A site rich in exposed backbone poses a chemical problem: its polar groups give up water when a partner arrives, so a binder must replace those hydrogen bonds while fitting against the nonpolar atoms nearby. Here the site is a patch of loops, helices and strand on a bacterial adenylyl-sulfate kinase, and the binder is a nanobody. All structures and binding outcomes below are predicted, and none is measured.

Target sequence: MTTIILIAGSPGSGKTTISHILKERLGNTPMIDFGRLREFHLKPDWSNENKKEEQMAFENLLHILDNYGKHGYEYVIINDLKDERIQNFPDVFSGSFKIFTLVLDDDVLPRRMKDSTRDSGFTDIEAASKWNKQVKGRDTVMNEFKIDNSHSDPEKTADEILSKLSN

Starting nanobody: QVQLVESGGGLVQAGGSLRLSCAASGITLSPYVNAWYRQDPGKQRALVARIDDDGITDYDDSVKGRFTISRDNAKNTVHLQMNSLKPEDTAVYYCNAVNSPTFQGYWGQGTQVTVSS

The predicted pose of the binder on its target:
Amino acid sequence: MTTIILIAGSPGSGKTTISHILKERLGNTPMIDFGRLREFHLKPDWSNENKKEEQMAFENLLHILDNYGKHGYEYVIINDLKDERIQNFPDVFSGSFKIFTLVLDDDVLPRRMKDSTRDSGFTDIEAASKWNKQVKGRDTVMNEFKIDNSHSDPEKTADEILSKLSN
Amino acid sequence: QVQLVESGGGLVQAGGSLRLSCAASGITLSPYVNAWYRQDPGKQRALVARIDDDGITDYDDSVKGRFTISRDNAKNTVHLQMNSLKPEDTAVYYCNAVNSPTFQGYWGQGTQVTVSS
Repeated sequence: MTTIILIAGSPGSGKTTISHILKERLGNTPMIDFGRLREFHLKPDWSNENKKEEQMAFENLLHILDNYGKHGYEYVIINDLKDERIQNFPDVFSGSFKIFTLVLDDDVLPRRMKDSTRDSGFTDIEAASKWNKQVKGRDTVMNEFKIDNSHSDPEKTADEILSKLSN
Repeated sequence: QVQLVESGGGLVQAGGSLRLSCAASGITLSPYVNAWYRQDPGKQRALVARIDDDGITDYDDSVKGRFTISRDNAKNTVHLQMNSLKPEDTAVYYCNAVNSPTFQGYWGQGTQVTVSS
């Protein structure tokens, strides 16, 4: 039976780094970057109309997960879903899954975004900080763990996630 | 209004059997993937068994050969036949249904299964 591992959190929370560590630790398991799936064969609409394109990409994702399940993969990692998709996942997927939502201390997130090679304006950092606060404040959803990734040790974060997969 | 209602839980001695039922109203189950999950106290819900819209079944390794999922489309119900029950099967069991074409899903409220040694 295939277990879906969702790595979630705001921009700048460390999702990509943690996902890559987990992928290697789990024997090079399949990993899907949802943002790249949105770009695949469709013109992403980064305006208010992105909802139609994003909906199609999400439906395609669910079909991809069903296919991995039929082929007997033990794990599949998904990152870069919006929080709305994380909260609704238990209602759209009849399978085995766990959600690991990375959260940061309020002062850590802006610092990490300023240190990145990304082009990030002040508005982008404020939006990411708001997202991080909302995720920290909301109740957990089914099979969700909120994982503090404020430390500078991504291997420690991955160890915590792996321990919760075994239990 | 869509509802999934579990029944058939209860107390049973180890080695015994129970049959869980999930009755659906407000939807027709035939185009759905149907599943049973269980939740031990203080733990996450874990998939036990699923049956897809083509009738293909899949089981967690710990229940293979002991549990059987089935769907009765005429009665609009899903069942979990639980044989050779063990104390570690003690949990709340939840019925789940997700529409395969539209990915719209529903949960039941759960039924307690307790297996005494």

Numbering runs sequentially along each chain, without an antibody scheme. At the start, the binder's framework residues Y37, Q44, R45, L47 and W107 meet the target around G95, M142 and N143. Its third binding loop, CDR3, meets target D91, V92 and S94 and a neighbouring helix. Every change is made in the binder, and each variant is compared with the parent sequence, the best design so far.

Problem 1. R50, in CDR2, grazes target D66 and S94. Does R50N send predicted binding up, send it down or leave it flat?

Solution. Down, sharply. No reliable bound structure emerges, so the new contacts are unknown. Asparagine may lack the reach and positive charge to complement target D66.

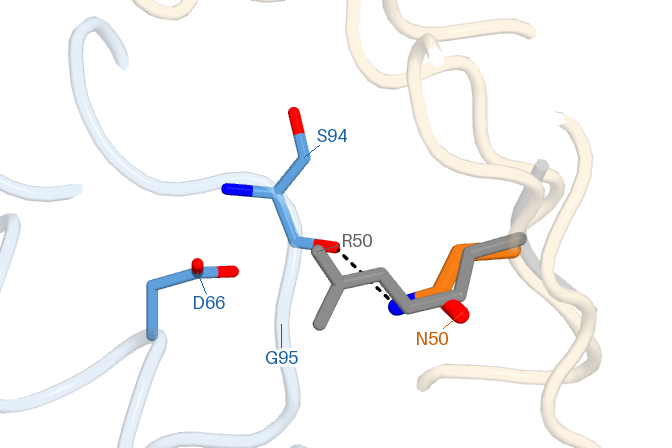
R50N is shown near target D66, S94 and G95, with the old side chain gray, the new one orange and target residues blue. The close-ups each come from a single predicted structure, whose polar contacts are dashed; the text counts only contacts that most of the models share.

Problem 2. G105, in CDR3, forms a backbone-to-backbone hydrogen bond with target D91. Does G105A give better predicted affinity than the parent sequence?

Solution. No, far poorer predicted affinity, and the binder cannot be placed with confidence. Even a methyl group may crowd this spot or disfavor a backbone shape that glycine allows.

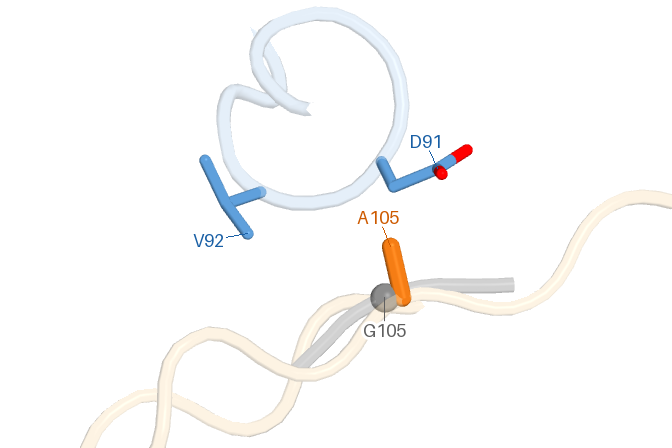
G105A is shown beside target D91 and V92.

Problem 3. R50T replaces the CDR2 arginine that brushes target D66 and S94. Predict the consequence for target engagement.

Solution. Much weaker engagement is expected, with no dependable complex. Two short, neutral replacements now fail, suggesting that arginine matters more than its light contacts imply.

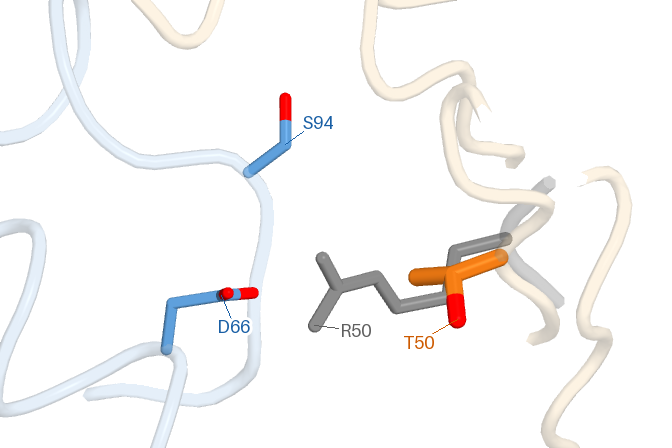
R50T is shown with target D66 and S94.

Problem 4. In CDR3, N96 hydrogen-bonds to target S94, and G105 to the backbone of target D91. Is the N96D, G105A variant predicted to bind worse?

Solution. Yes, far worse in the prediction, which settles on no clear arrangement. G105A fails similarly alone, so the effect of aspartate stays unknown.

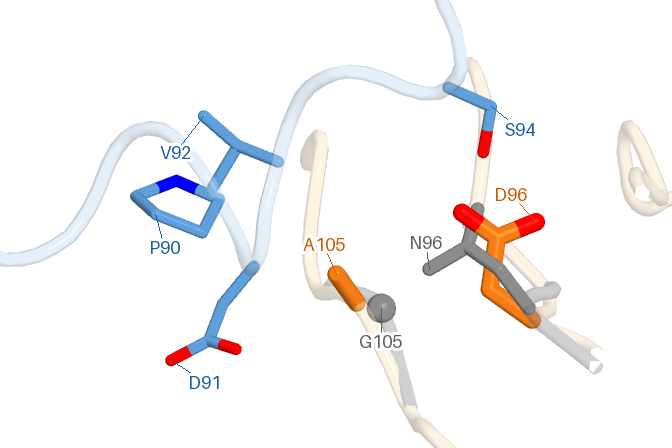
N96D and G105A are overlaid on the parent's pose near target P90, D91, V92 and S94.

Problem 5. D58, in CDR2, rests against target M1, while binder G105 pairs with the backbone of target D91. Do D58E and G105A improve modelled recognition?

Solution. No, modelled recognition worsens greatly, leaving no trustworthy contacts to read. G105A could explain the whole loss, so this says little about the longer acid.

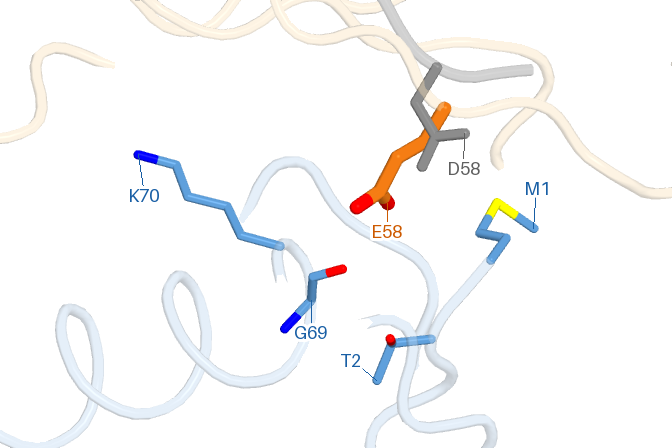
D58E is shown with target M1, T2, G69 and K70.

Problem 6. In CDR3, N96 bonds to target S94, and F103 lies against the target helix at E59, L62 and H63. With N96K and F103V, would the binder be expected to hold more firmly?

Solution. No, it is expected to hold far less firmly, and its placement is uncertain. Lysine may bury a charge, or valine may cover too little of the helix; the pair cannot tell us which.

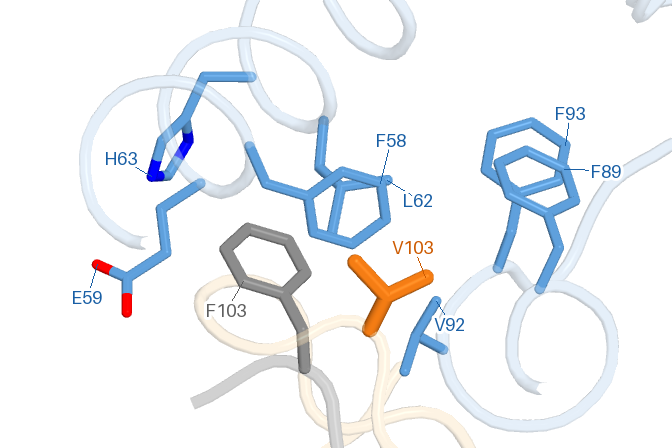
F103V is overlaid on the parent's pose among target residues including E59, L62 and H63.

Problem 7. Binder R50 skims target D66 and S94, and V98, in CDR3, sits against target V92 and S94. With R50W and V98L, is predicted binding up, down or flat?

Solution. Far down, with no convincing bound model. Losing arginine may be enough, though the bulk of either new side chain could contribute. The starting design remains the parent sequence.

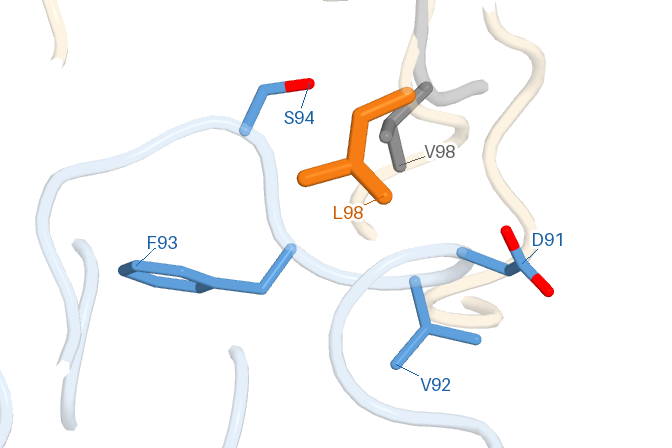
V98L is overlaid on the parent's pose beside target D91, V92, F93 and S94.

Problem 8. In CDR3, N96 hydrogen-bonds to target S94, while N99 has no lasting target contact. Do N96F and N99H give better predicted affinity than the parent sequence?

Solution. Yes, better predicted affinity, and both changes carry forward. F96 spreads against target D91, F93 and S94, while H99 makes no steady contact. Binder Y37 gains a hydrogen bond to the backbone of target S94, and binder V98 loses its packing on that serine. The ring plausibly fills space along the loop better than asparagine, although neither change is tested alone.

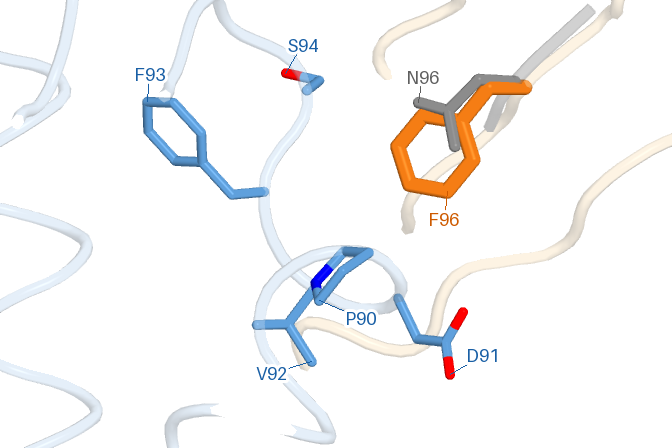
N96F is shown beside the target stretch from P90 to S94.

Problem 9. Binder R50 now hydrogen-bonds to target S94, and binder G105 keeps its backbone bond with target D91. Predict the consequence of R50Q and G105K for engagement.

Solution. Much weaker engagement is predicted, without a credible complex. Glutamine removes a charge and lysine adds a long side chain where there was none, so either could be responsible.

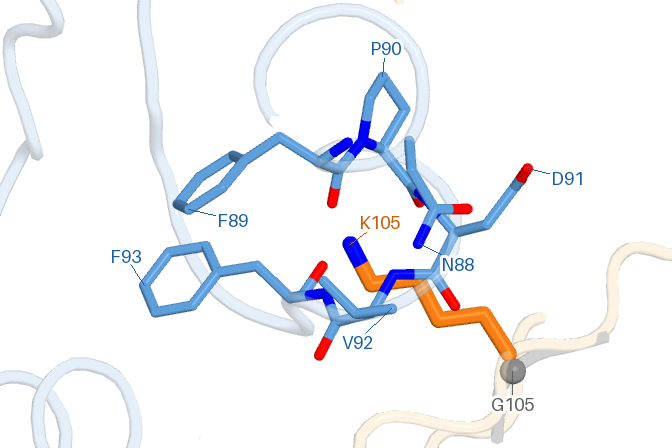
G105K is overlaid on the parent's pose near the target stretch from N88 to F93.

Problem 10. N34, in CDR1, makes no consistent target contact, while binder G105 bonds to the backbone of target D91. Is the N34T, G105A variant predicted to bind worse?

Solution. Yes, predicted binding is far worse, and the geometry is unresolved. Alanine probably remains unwelcome in this parent sequence, masking any effect of threonine.

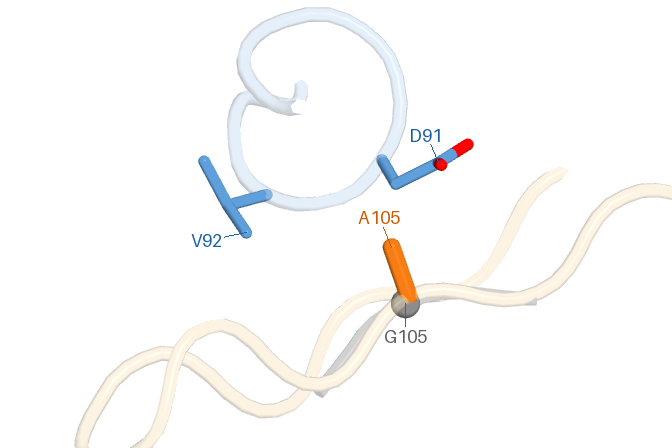
G105A is overlaid on the parent's pose next to target D91 and V92.

Problem 11. Y59, in CDR2, only just reaches target M1. Does Y59T improve modelled recognition?

Solution. No; modelled recognition is essentially unaffected, and the parent sequence stays. Threonine touches target M1 just as lightly, suggesting that the ring adds little here.

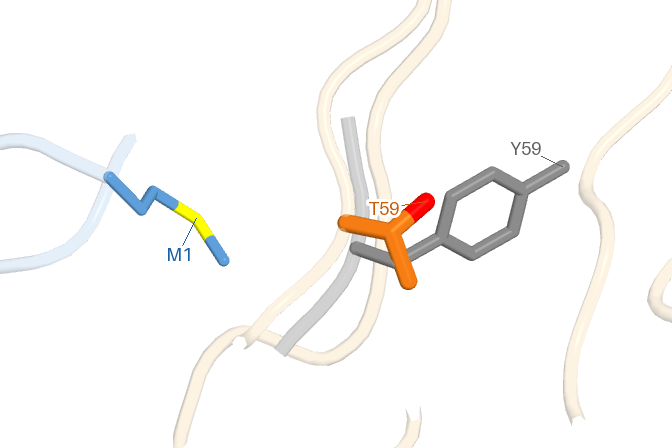
Y59T is shown with target M1.

Problem 12. In CDR3, F96 lies against target D91, F93 and S94, and F103 against target E59, L62, H63 and V92. With F96Y and F103Y, would the binder be expected to hold more firmly?

Solution. No, its expected hold is far less firm, and no reliable structure results. Each ring gains only a hydroxyl, so at least one site may lack the room or the hydrogen-bond partner for it.

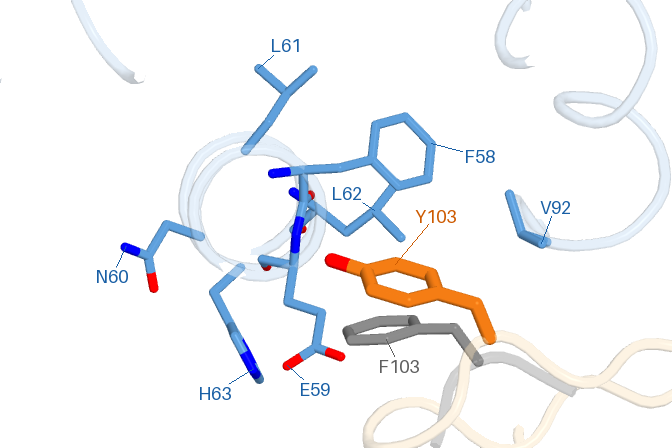
F103Y is overlaid on the parent's pose among target residues including E59, L62, H63 and V92.

Problem 13. V33, in CDR1, presses against target S94. With V33N, is predicted binding up, down or flat?

Solution. Up, and V33N joins the parent sequence. N33 only grazes target S94, so the contacts do not explain the gain. A polar, less crowding side chain may suit this spot beside the serine.

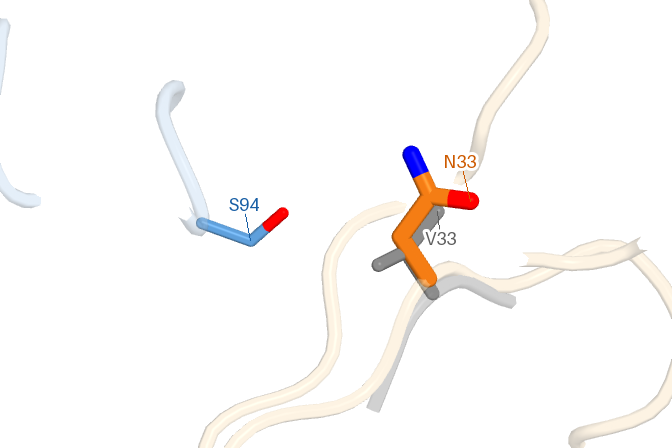
V33N is shown with target S94.

Problem 14. Binder N33 brushes target S94, and binder F96 covers target D91, F93 and S94. Do N33T and F96N give better predicted affinity than the parent sequence?

Solution. No, poorer predicted affinity. Binder T33 and V98 now nestle against target S94, and N96 hydrogen-bonds to it, but binder Y37 and R50 lose their bonds to that residue. The phenyl ring may help organize those bonds, though threonine could share the blame.

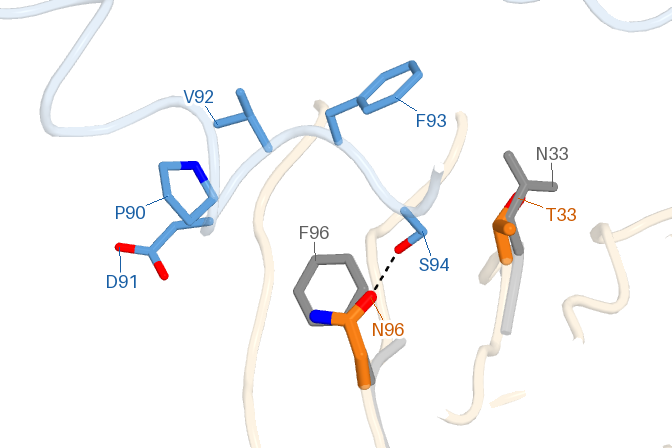
F96N and N33T are shown along target P90 to S94.

Problem 15. T28, in CDR1, has no lasting target contact, while binder F96 lies on target D91, F93 and S94. Predict the consequence of T28I and F96N for engagement.

Solution. Much weaker engagement is predicted. I28 makes no steady contact, N96 bonds to target S94, and binder V98 packs there again. Binder Y37 and R50 lose their bonds to that serine, and binder F103 loses target E59. The recurring losses point toward F96N, but do not settle why this drop is larger.

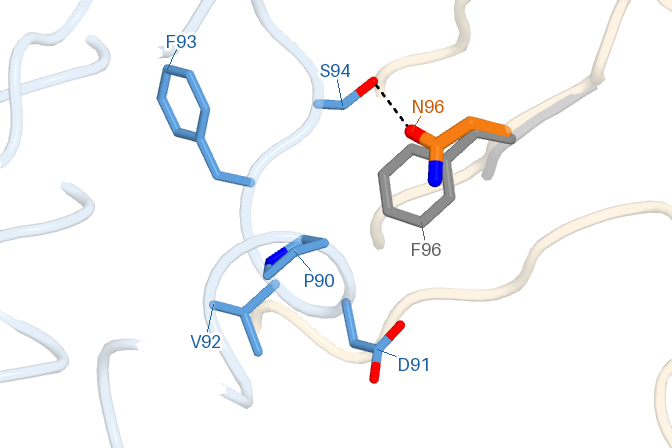
F96N is shown along target P90 to S94.

Problem 16. D54, in CDR2, lightly touches target K70, and P101, in CDR3, has no consistent target contact. Is the D54G, P101S variant predicted to bind worse?

Solution. No, it is predicted to bind better, and both changes carry forward. Neither new residue contacts the target steadily, so the cause is unclear. One or both may give a loop more freedom to settle.

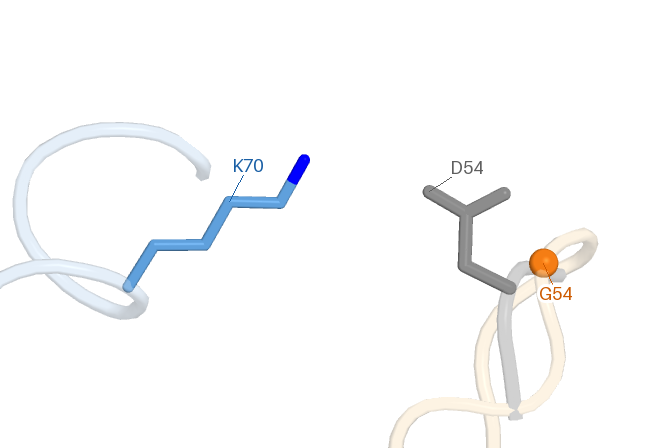
D54G is shown with target K70.

Problem 17. G105, in CDR3, still pairs with the backbone of target D91. Does G105S improve modelled recognition?

Solution. No, modelled recognition worsens greatly. S105 bonds to the backbone of target D91 and packs against that residue, and binder F103 picks up target V92. However, binder F96 loses target F93, and binder W107 loses its bond to the backbone of target P90. A side chain here probably displaces its neighbours, which would also fit the alanine and lysine results.

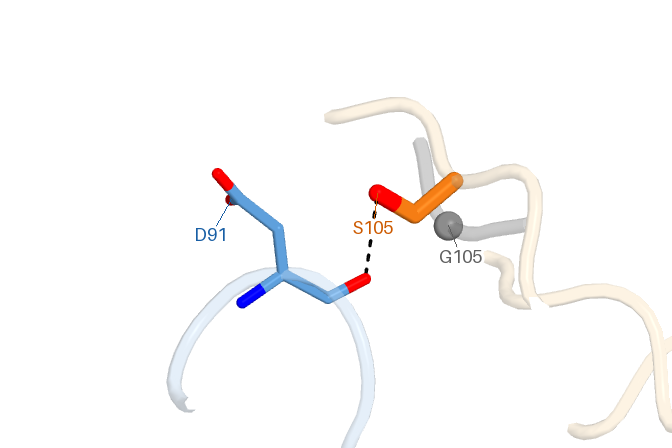
G105S is shown with target D91.

The best design carries V33N, D54G, N96F, N99H and P101S. It is predicted to bind far better than the start, with a confidently modelled interface.

Final nanobody: QVQLVESGGGLVQAGGSLRLSCAASGITLSPYNNAWYRQDPGKQRALVARIDDGGITDYDDSVKGRFTISRDNAKNTVHLQMNSLKPEDTAVYYCFAVHSSTFQGYWGQGTQVTVSS

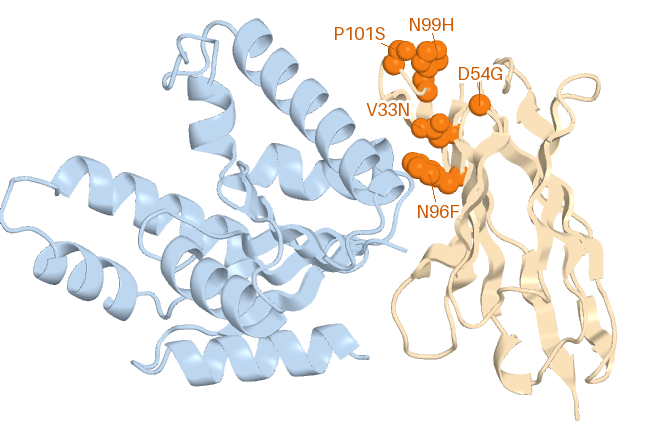
The final complex shows the target in pale blue, the binder in pale orange and the side chains that differ from the start as orange spheres.

The predictions favor a binder that combines backbone hydrogen bonds with aromatic packing along target P90 to G95. Binder Y37 bonds to the backbone of target F93, S94 and G95, binder W107 to target P90 and D91, and binder G105 to target D91. Phenylalanine at binder position 96 covers this stretch alongside V98, and another at 103 covers the target helix. Arginine at binder position 50 supplies both a salt bridge to target D66 and a hydrogen bond to target S94.

Around this core, binder Q44 and R45 meet target M142 to F145, and binder L47, D58 and D60 meet target M1, though no variant isolates their importance. In the binder's loops, the predictions prefer asparagine to valine at 33, and favor glycine at 54 and serine at 101 as a pair. They disfavor every side chain tried at 105, short neutral residues at 50, tyrosines at 96 and 103 together, and variants that return 96 to asparagine.